# Exploring a minibinder interface, swap by swap

The target is an antitoxin Xre/MbcA/ParS-like toxin-binding domain-containing protein from Roseobacteraceae, or possibly one domain of it.

Target sequence: MTEAGDVYPLPTDIATRLSELGMTGAAHTESVKFVYSLRKWTGDTDAAFEWFSELPLPSFGGRTAADLVREGRVDAVKGYIERVATGGFA

Starting minibinder, 67 residues: SEEARKIRRIDFATDTFNFFSFVTSKALERVLADPGGDEEEIRALRRALPFLERLYNRKVQEILASN

Folding the sequences together gives this model.
């Protein structure tokens, strides 16, 4: 029960939770899309949000994915997850 | 430098281990919370975590030994 029109309905809970993390503007938009895209690996949106907001990433000095998106580095995070999910320990 | 490159490779291996451990742990939590949860799936997921740890430790040792 979301927006009028033919756009993907974004989960309101996730959008609200990302706003509470201080995400604004383009960072908020990219974060919603990114969290939603993680569901295929994490199994649900709550797990996806937890990974996005809380898991420190050693390759990025212990910053979370949310930190990197907030800094405008969304493309780096997307490249990272593709490498991790498809390359693994290779 | 070679040492900096090894550190980056270890960090990526750690990122990979953390990601798959997180995913596996969440899958296990969901199956355990499901009243109709599949005992075979539970057993497989429980075994997957130490397997991931062995893969991780082997990869780190491989990186440290590389020239």
């Amino acid at each position: 029960m979301t927006e009028a029109g033919d756009v993907y309905p974004l989960p309101t809970d996730i959008a609200t939770r990302l706003s509470e993390l201080g995400m604004t503007g383009a960072a908020h938009t990219e974060s919603v899309k990114f969290v939603y895209s993680l569901r295929k690996w994490t199994g649900d949106t709550d797990a996806a949000f937890e990974w996005f907001s809380e898991l420190p990433l050693p390759s990025f000095g212990g910053r979370t994915a949310a930190d990197l998106v907030r800094e405008g580095r969304v493309d780096a995070v997307k490249g990272y997850i593709e490498r991790v999910a498809t390359g693994g320990f290779a | 430098s070679e040492e900096a490159r090894k550190i980056r490779r270890i960090d990526f291996a750690t990122d990979t281990f953390n990601f798959f451990s997180f995913v596996t742990s969440k899958a296990l939590e969901r199956v355990l919370a499901d009243p109709g949860g599949d005992e075979e799936e539970i057993r497989a997921l429980r075994r997957a975590l130490p397997f991931l740890e062995r893969l991780y430790n082997r990869k780190v040792q491989e990186i440290l030994a590389s020239n």

The target's site combines hydrophobic helix residues (W41, W51, I81, V84 and A85) with loops carrying P58, S59 and F89, and charges at D44, E50 and R83. The binder's first helix makes most of the contacts, while its second meets target F89.

All the structures and outcomes here are predicted by a model, and none is measured in an experiment. Each mutant is built on the running best, initially the starting design, and compared with it.

## 1. D11Y, T16W and F20I

In the first helix, binder D11 rests on target P58, T16 on G88 and F89, and F20 on V84 and A85. The mutant ranks far worse, with no reliable placement on the target. Two new aromatic rings may crowd the target's loops, though no swap can be singled out.

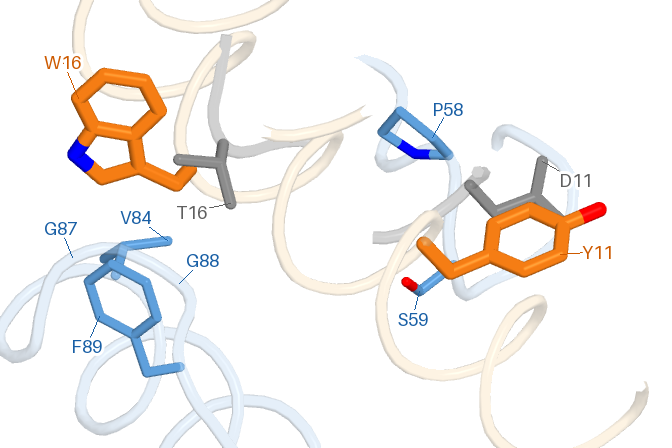
T16W and D11Y near target P58, G88 and F89, with old side chains gray, new ones orange and target residues blue. Only one of the repeated predictions is pictured each time, with dashes for its possible hydrogen bonds; a bond that most other predictions lack is treated as absent in the text.

## 2. D11E, N18S and F22V

Binder D11 touches target P58, N18 grazes the same loop, and F22 lies against A47, E50 and W51. Together the swaps rank far worse, and the binding mode becomes uncertain. A plausible cause is that valine cannot cover the surface a phenyl ring does.

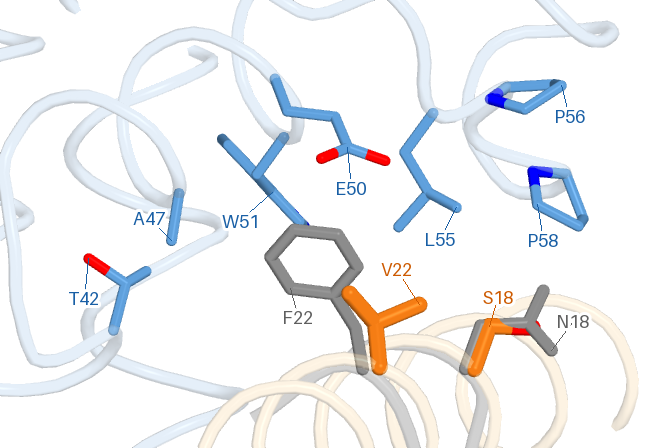
F22V and N18S, overlaid on the earlier pose, near target E50, W51 and P58.

## 3. D11T and K26D

Binder D11 sits on target P58, while K26 touches target A47 and forms a salt bridge with E50. This pair ranks far worse, yielding no trustworthy complex. Aspartate at 26 may repel E50, but every mutant so far also changes D11, which remains a suspect.

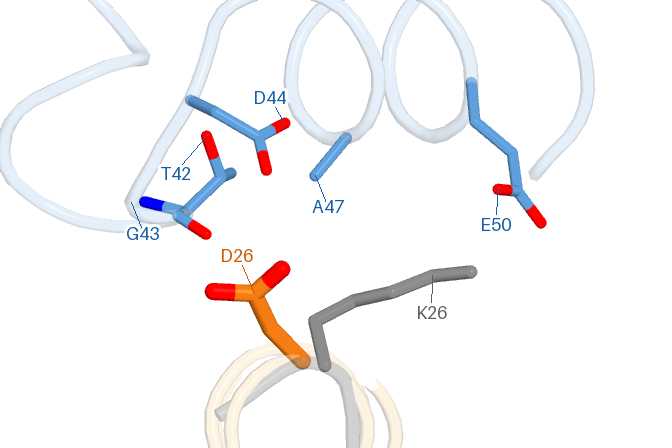
K26D, placed on the earlier pose, beside target D44, A47 and E50.

## 4. A13D, R30Q and K59R

Binder A13 brushes target F89, and K59 rests against it. Binder R30 hydrogen-bonds to the target's T42 backbone, touches G43 and pairs with D44. The result ranks far worse and cannot be positioned with confidence. Losing the salt bridge could explain this, as could putting an acid beside an aromatic ring.

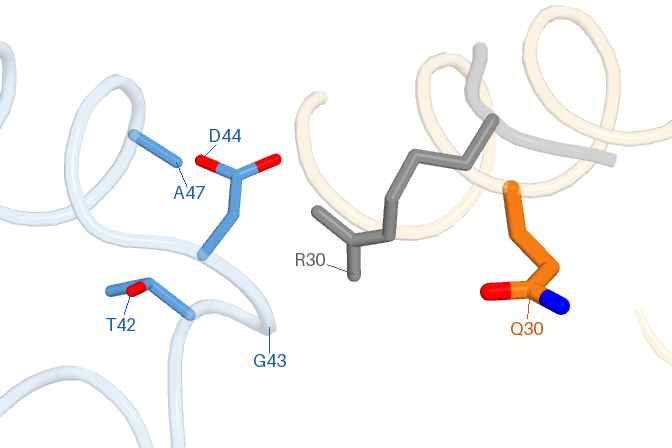
R30Q, overlaid on the earlier pose, with target T42, G43 and D44.

## 5. F12R, F20Q and E40D

Binder F12 covers target R83 and V84, F20 touches V84 and A85, and E40 has no steady partner. This mutant ranks better and becomes the running best.

R12 lies against target R83 despite their like charges, and Q20 hydrogen-bonds to the V84 backbone. Binder D15 gains a salt bridge with R83 but loses packing against P58 and S59. Binder F22 adds target T42 and L55, while F19 loses I81. The new polar bonds may outweigh the lost packing, but the credit belongs to the swaps as a group.

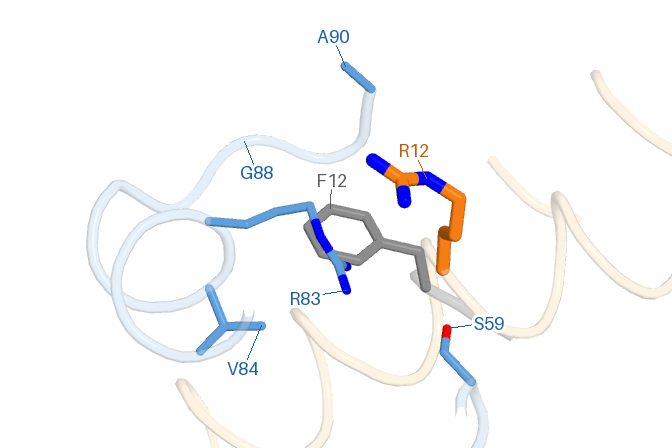
F12R with target S59, R83 and V84.

## 6. R12Y and F19Y

Binder R12 leans on target R83, and F19 nestles among W41, W51, V84 and A85. With two tyrosines, the design ranks far worse. Y12 still touches R83, but Y19 loses W41, and binder D15 loses a hydrogen bond to target Y80. The added hydroxyl at 19 may suit this hydrophobic patch poorly, although losing R12 could also matter.

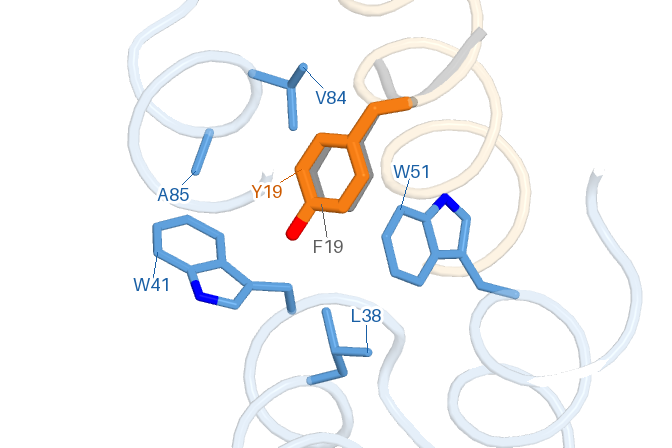
F19Y among target W41, W51, V84 and A85.

## 7. R12W and R30D

Two binder arginines change: R12, beside target R83, and R30, which meets G43 and the T42 backbone. The mutant ranks far worse, with no convincing docked arrangement. Aspartate cannot donate hydrogen bonds as arginine does and may repel target D44. The tryptophan's share is unknown.

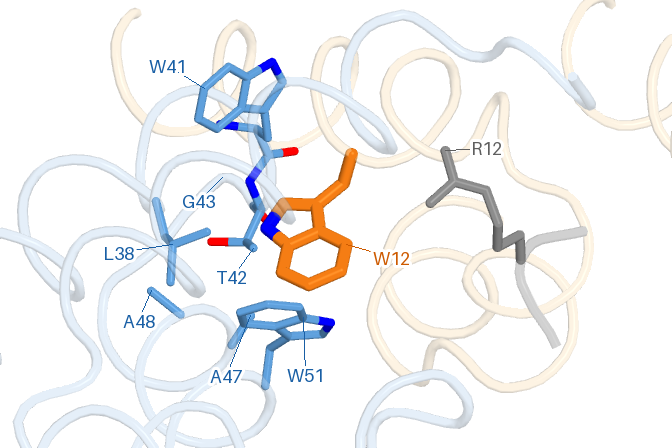
R12W, laid onto the earlier pose, with target W41, T42 and W51 drawn.

## 8. L55A and Y56H

On the binder's second helix, L55 and Y56 both press against target F89. The double swap ranks worse. Neither new residue keeps a steady contact, binder F17 also loses F89, and Q20 loses its bond to target V84. Binder D15 now bonds to target Y80 through its backbone instead of its side chain. Shrinking both residues probably loosens the cradle around F89.

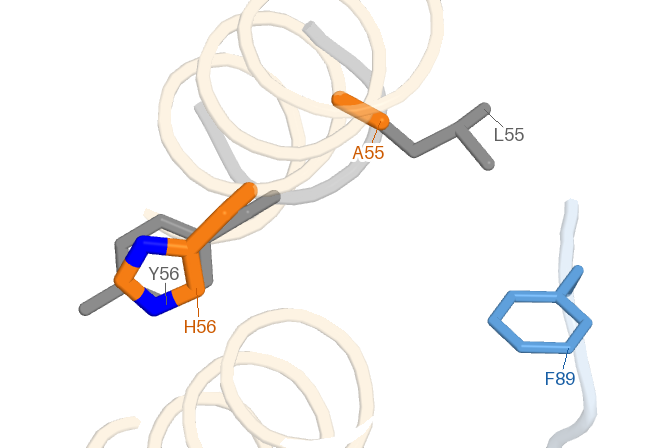
L55A and Y56H beside target F89.

## 9. F19L

Binder F19, which touches target W41, W51, V84 and A85, changes alone. Leucine ranks far worse, leaving the binder's position unresolved. Hydrophobicity alone seems insufficient here: the target's two tryptophans likely favor a broad, flat ring over a smaller, branched chain.

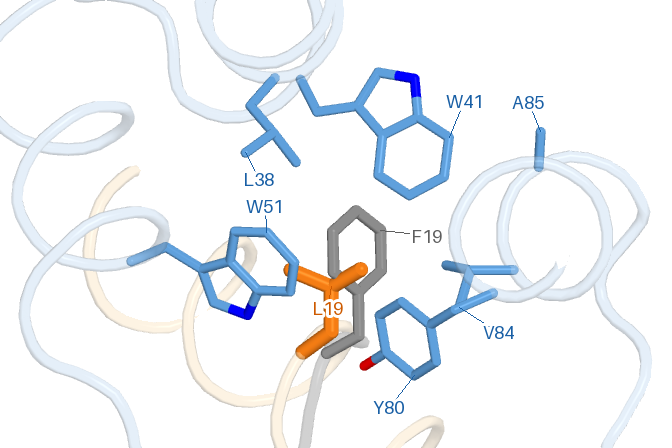
F19L among target W41, W51, Y80 and V84.

## 10. R12W and F19I

Binder R12 contacts target R83, while F19 occupies the patch around W41 and W51. The combination ranks far worse, and no dependable complex emerges. Isoleucine probably shares leucine's shortcomings, though the swap at 12 clouds the comparison.

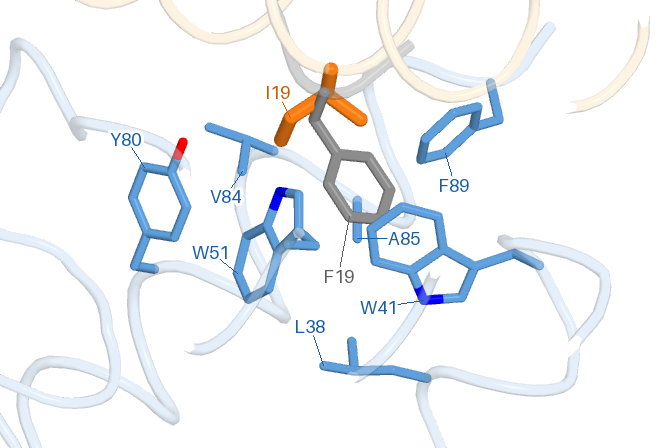
F19I with target W41, W51 and V84.

## 11. R12K and D15N

Binder R12 touches target R83. Binder D15 pairs with that same arginine and hydrogen-bonds to target Y80 and to both the side chain and backbone of S59. The mutant ranks far worse, without a clear binding mode. Asparagine keeps aspartate's size but drops its charge, which may undo this network. Lysine could contribute too.

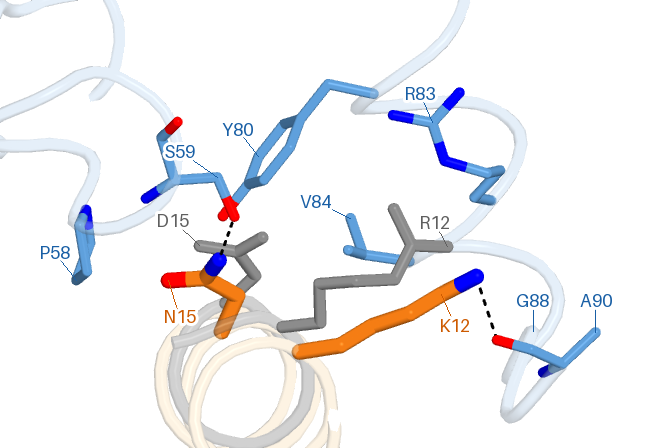
D15N and R12K near target S59, Y80 and R83.

## 12. F19V and Q20R

Binder F19 lies against the target's W41 and W51, and Q20 bonds to the V84 backbone. These swaps rank far worse, and the placement is unreliable. Valine likely leaves even more of the hydrophobic patch uncovered than leucine, while the arginine's effect cannot be separated out.

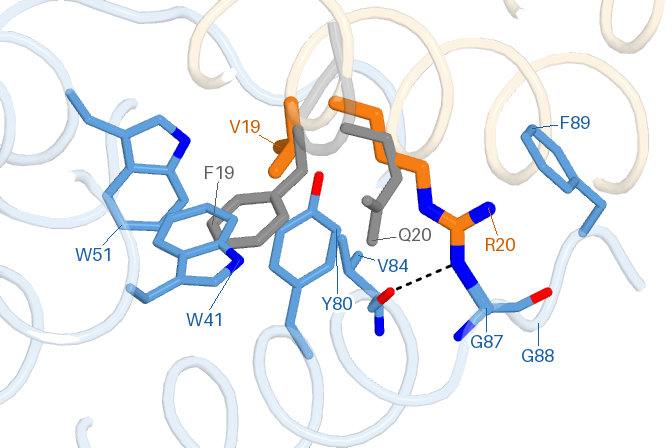
F19V and Q20R with target W41, W51, V84 and F89.

## 13. F17Q, F22L and L52M

Binder F17 rests on target F89, which L52 only skims. Binder F22 spans target T42, A47, E50, W51 and L55. The trio ranks far worse and finds no credible fit. Removing aromatic rings from two parts of the interface probably costs too much packing.

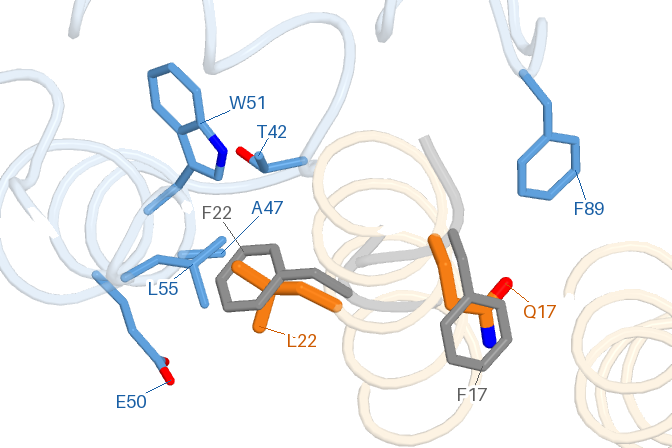
F22L and F17Q near target E50, W51 and F89.

## 14. L55A

Binder L55 touches target F89, and this time its neighbor Y56 stays. The swap ranks better and joins the running best. A55 still reaches F89, binder F19 regains target I81, and F22 lets go of T42. A smaller side chain may let the interface settle differently. The setback in mutant 8 therefore seems to come from Y56H, alone or in combination with the alanine.

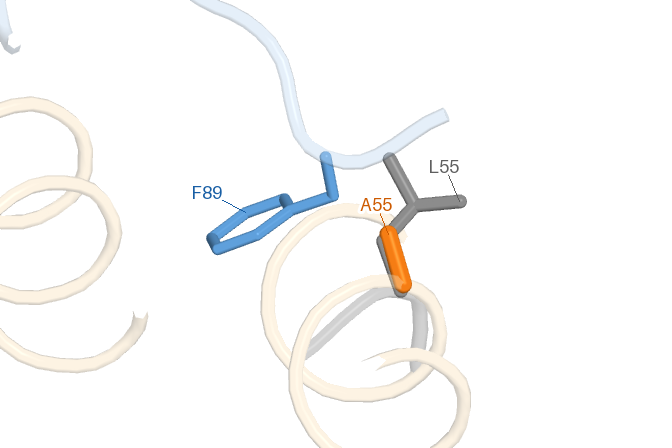
L55A beside target F89.

## 15. R12Q and V23L

Binder R12 lies along target R83, and V23 touches W41. The mutant ranks far worse. Q12 makes only glancing contact with target S59, R83 and A90, while L23 keeps W41 and adds T42. Binder D15 loses its hydrogen bond to Y80, and F22 loses target L55. These losses may outweigh leucine's extra contact.

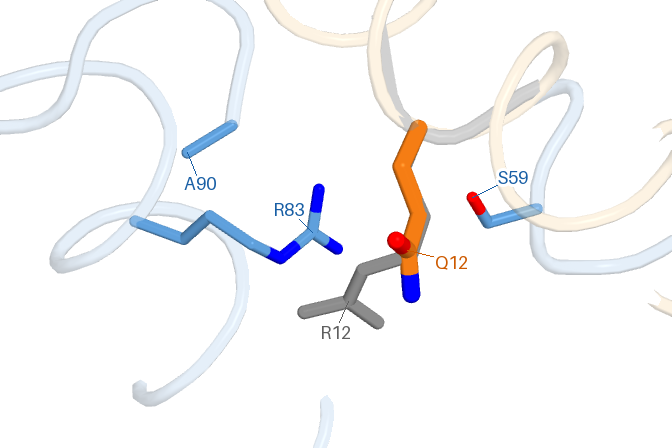
R12Q with target S59, R83 and A90.

## 16. R12E

Binder R12 sits against target R83, positive beside positive, and this swap reverses its charge. Glutamate ranks far worse. It forms no salt bridge with R83 and merely grazes target S59, while binder F22 loses target L55. Arginine's long, flat-ended side chain may offer packing that matters more than charge matching. Another acid near binder D15 could also be unfavorable.

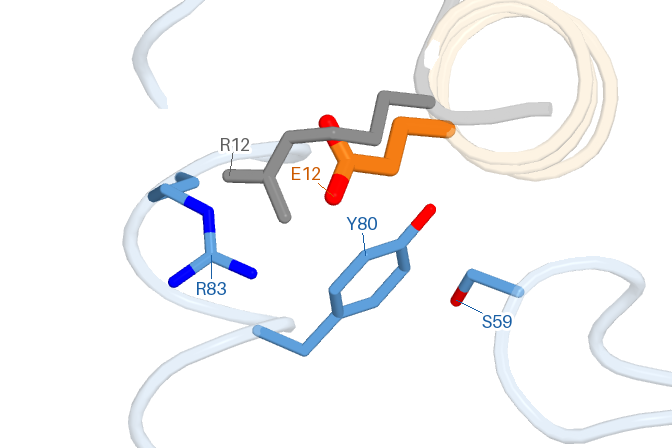
R12E near target S59, Y80 and R83.

## 17. D15W, V23K and K26Y

Binder D15 bonds to target S59, Y80 and R83, V23 touches W41, and K26 meets A47 and pairs with E50. The design ranks far worse, with no well-defined pose. Likely reasons include removing the charges behind two salt bridges and adding one beside a hydrophobic surface.

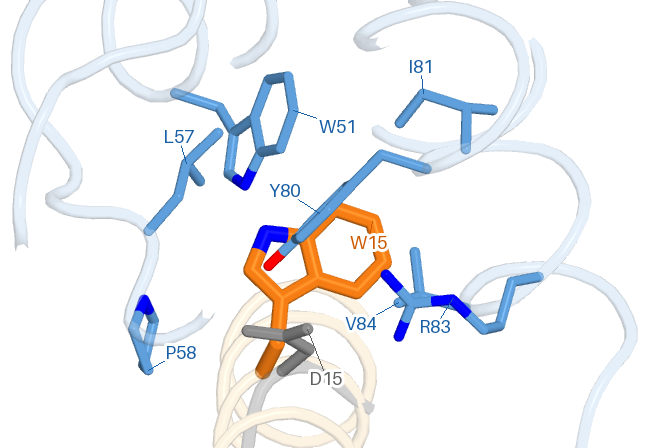
D15W, overlaid on the earlier pose, with target P58, Y80 and R83.

## 18. I7K and V31A

Binder I7 and V31 lie in the first helix, and neither consistently touches the target. This mutant ranks better, so both swaps are kept. K7 and A31 make no steady contact either, which leaves the gain unexplained by the interface.

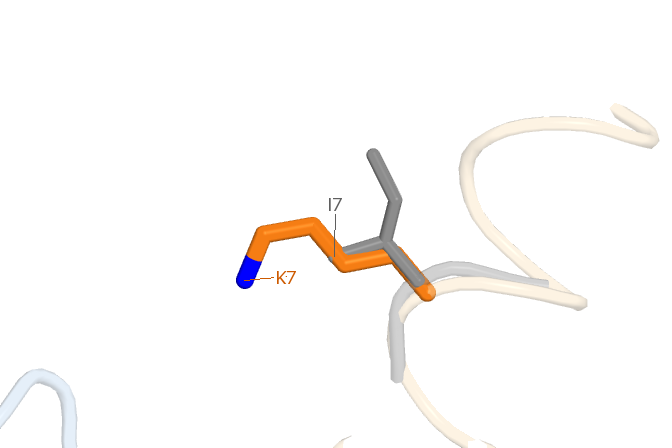
I7K, with no target residue near enough to be drawn.

## The final design

Mutant 18 is the overall best. It carries I7K, F12R, F20Q, V31A, E40D and L55A, ranks far better than the start, and has a confidently predicted interface.

Final sequence: SEEARKKRRIDRATDTFNFQSFVTSKALERALADPGGDEDEIRALRRALPFLERAYNRKVQEILASN

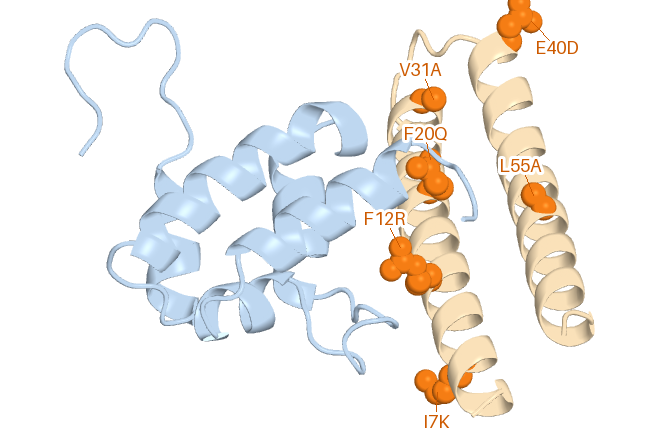
The final complex, with the target pale blue, the binder pale orange and side chains that differ from the start as orange spheres.

## What this target wants from a binder

The predictions favor a helix that presents phenylalanine at 19 to target W41, W51, I81, V84 and A85, with aromatic F22 and compact, hydrophobic V23 alongside. They also favor arginine at 12 against target R83. Single swaps support both F19 and R12, making them the clearest preferences.

Polar contacts surround this core, though their evidence comes from combined swaps. The favored binder offers aspartate at 15 to target S59, Y80 and R83, glutamine at 20 to the V84 backbone, and positive charges at 26 and 30 to E50 and D44. It also keeps D11 against target P58. Around target F89, it holds aromatic F17 and Y56 along with T16 and K59, and alanine is preferred to leucine at 55.

The predictions argue against a smaller aliphatic residue at 19 and glutamate at 12, however attractive the charge pairing looks. More tentatively, they discourage tyrosine at 19, acids at 26 or 30, removing the charge at 15, and shrinking the rings at 17, 22 or 56.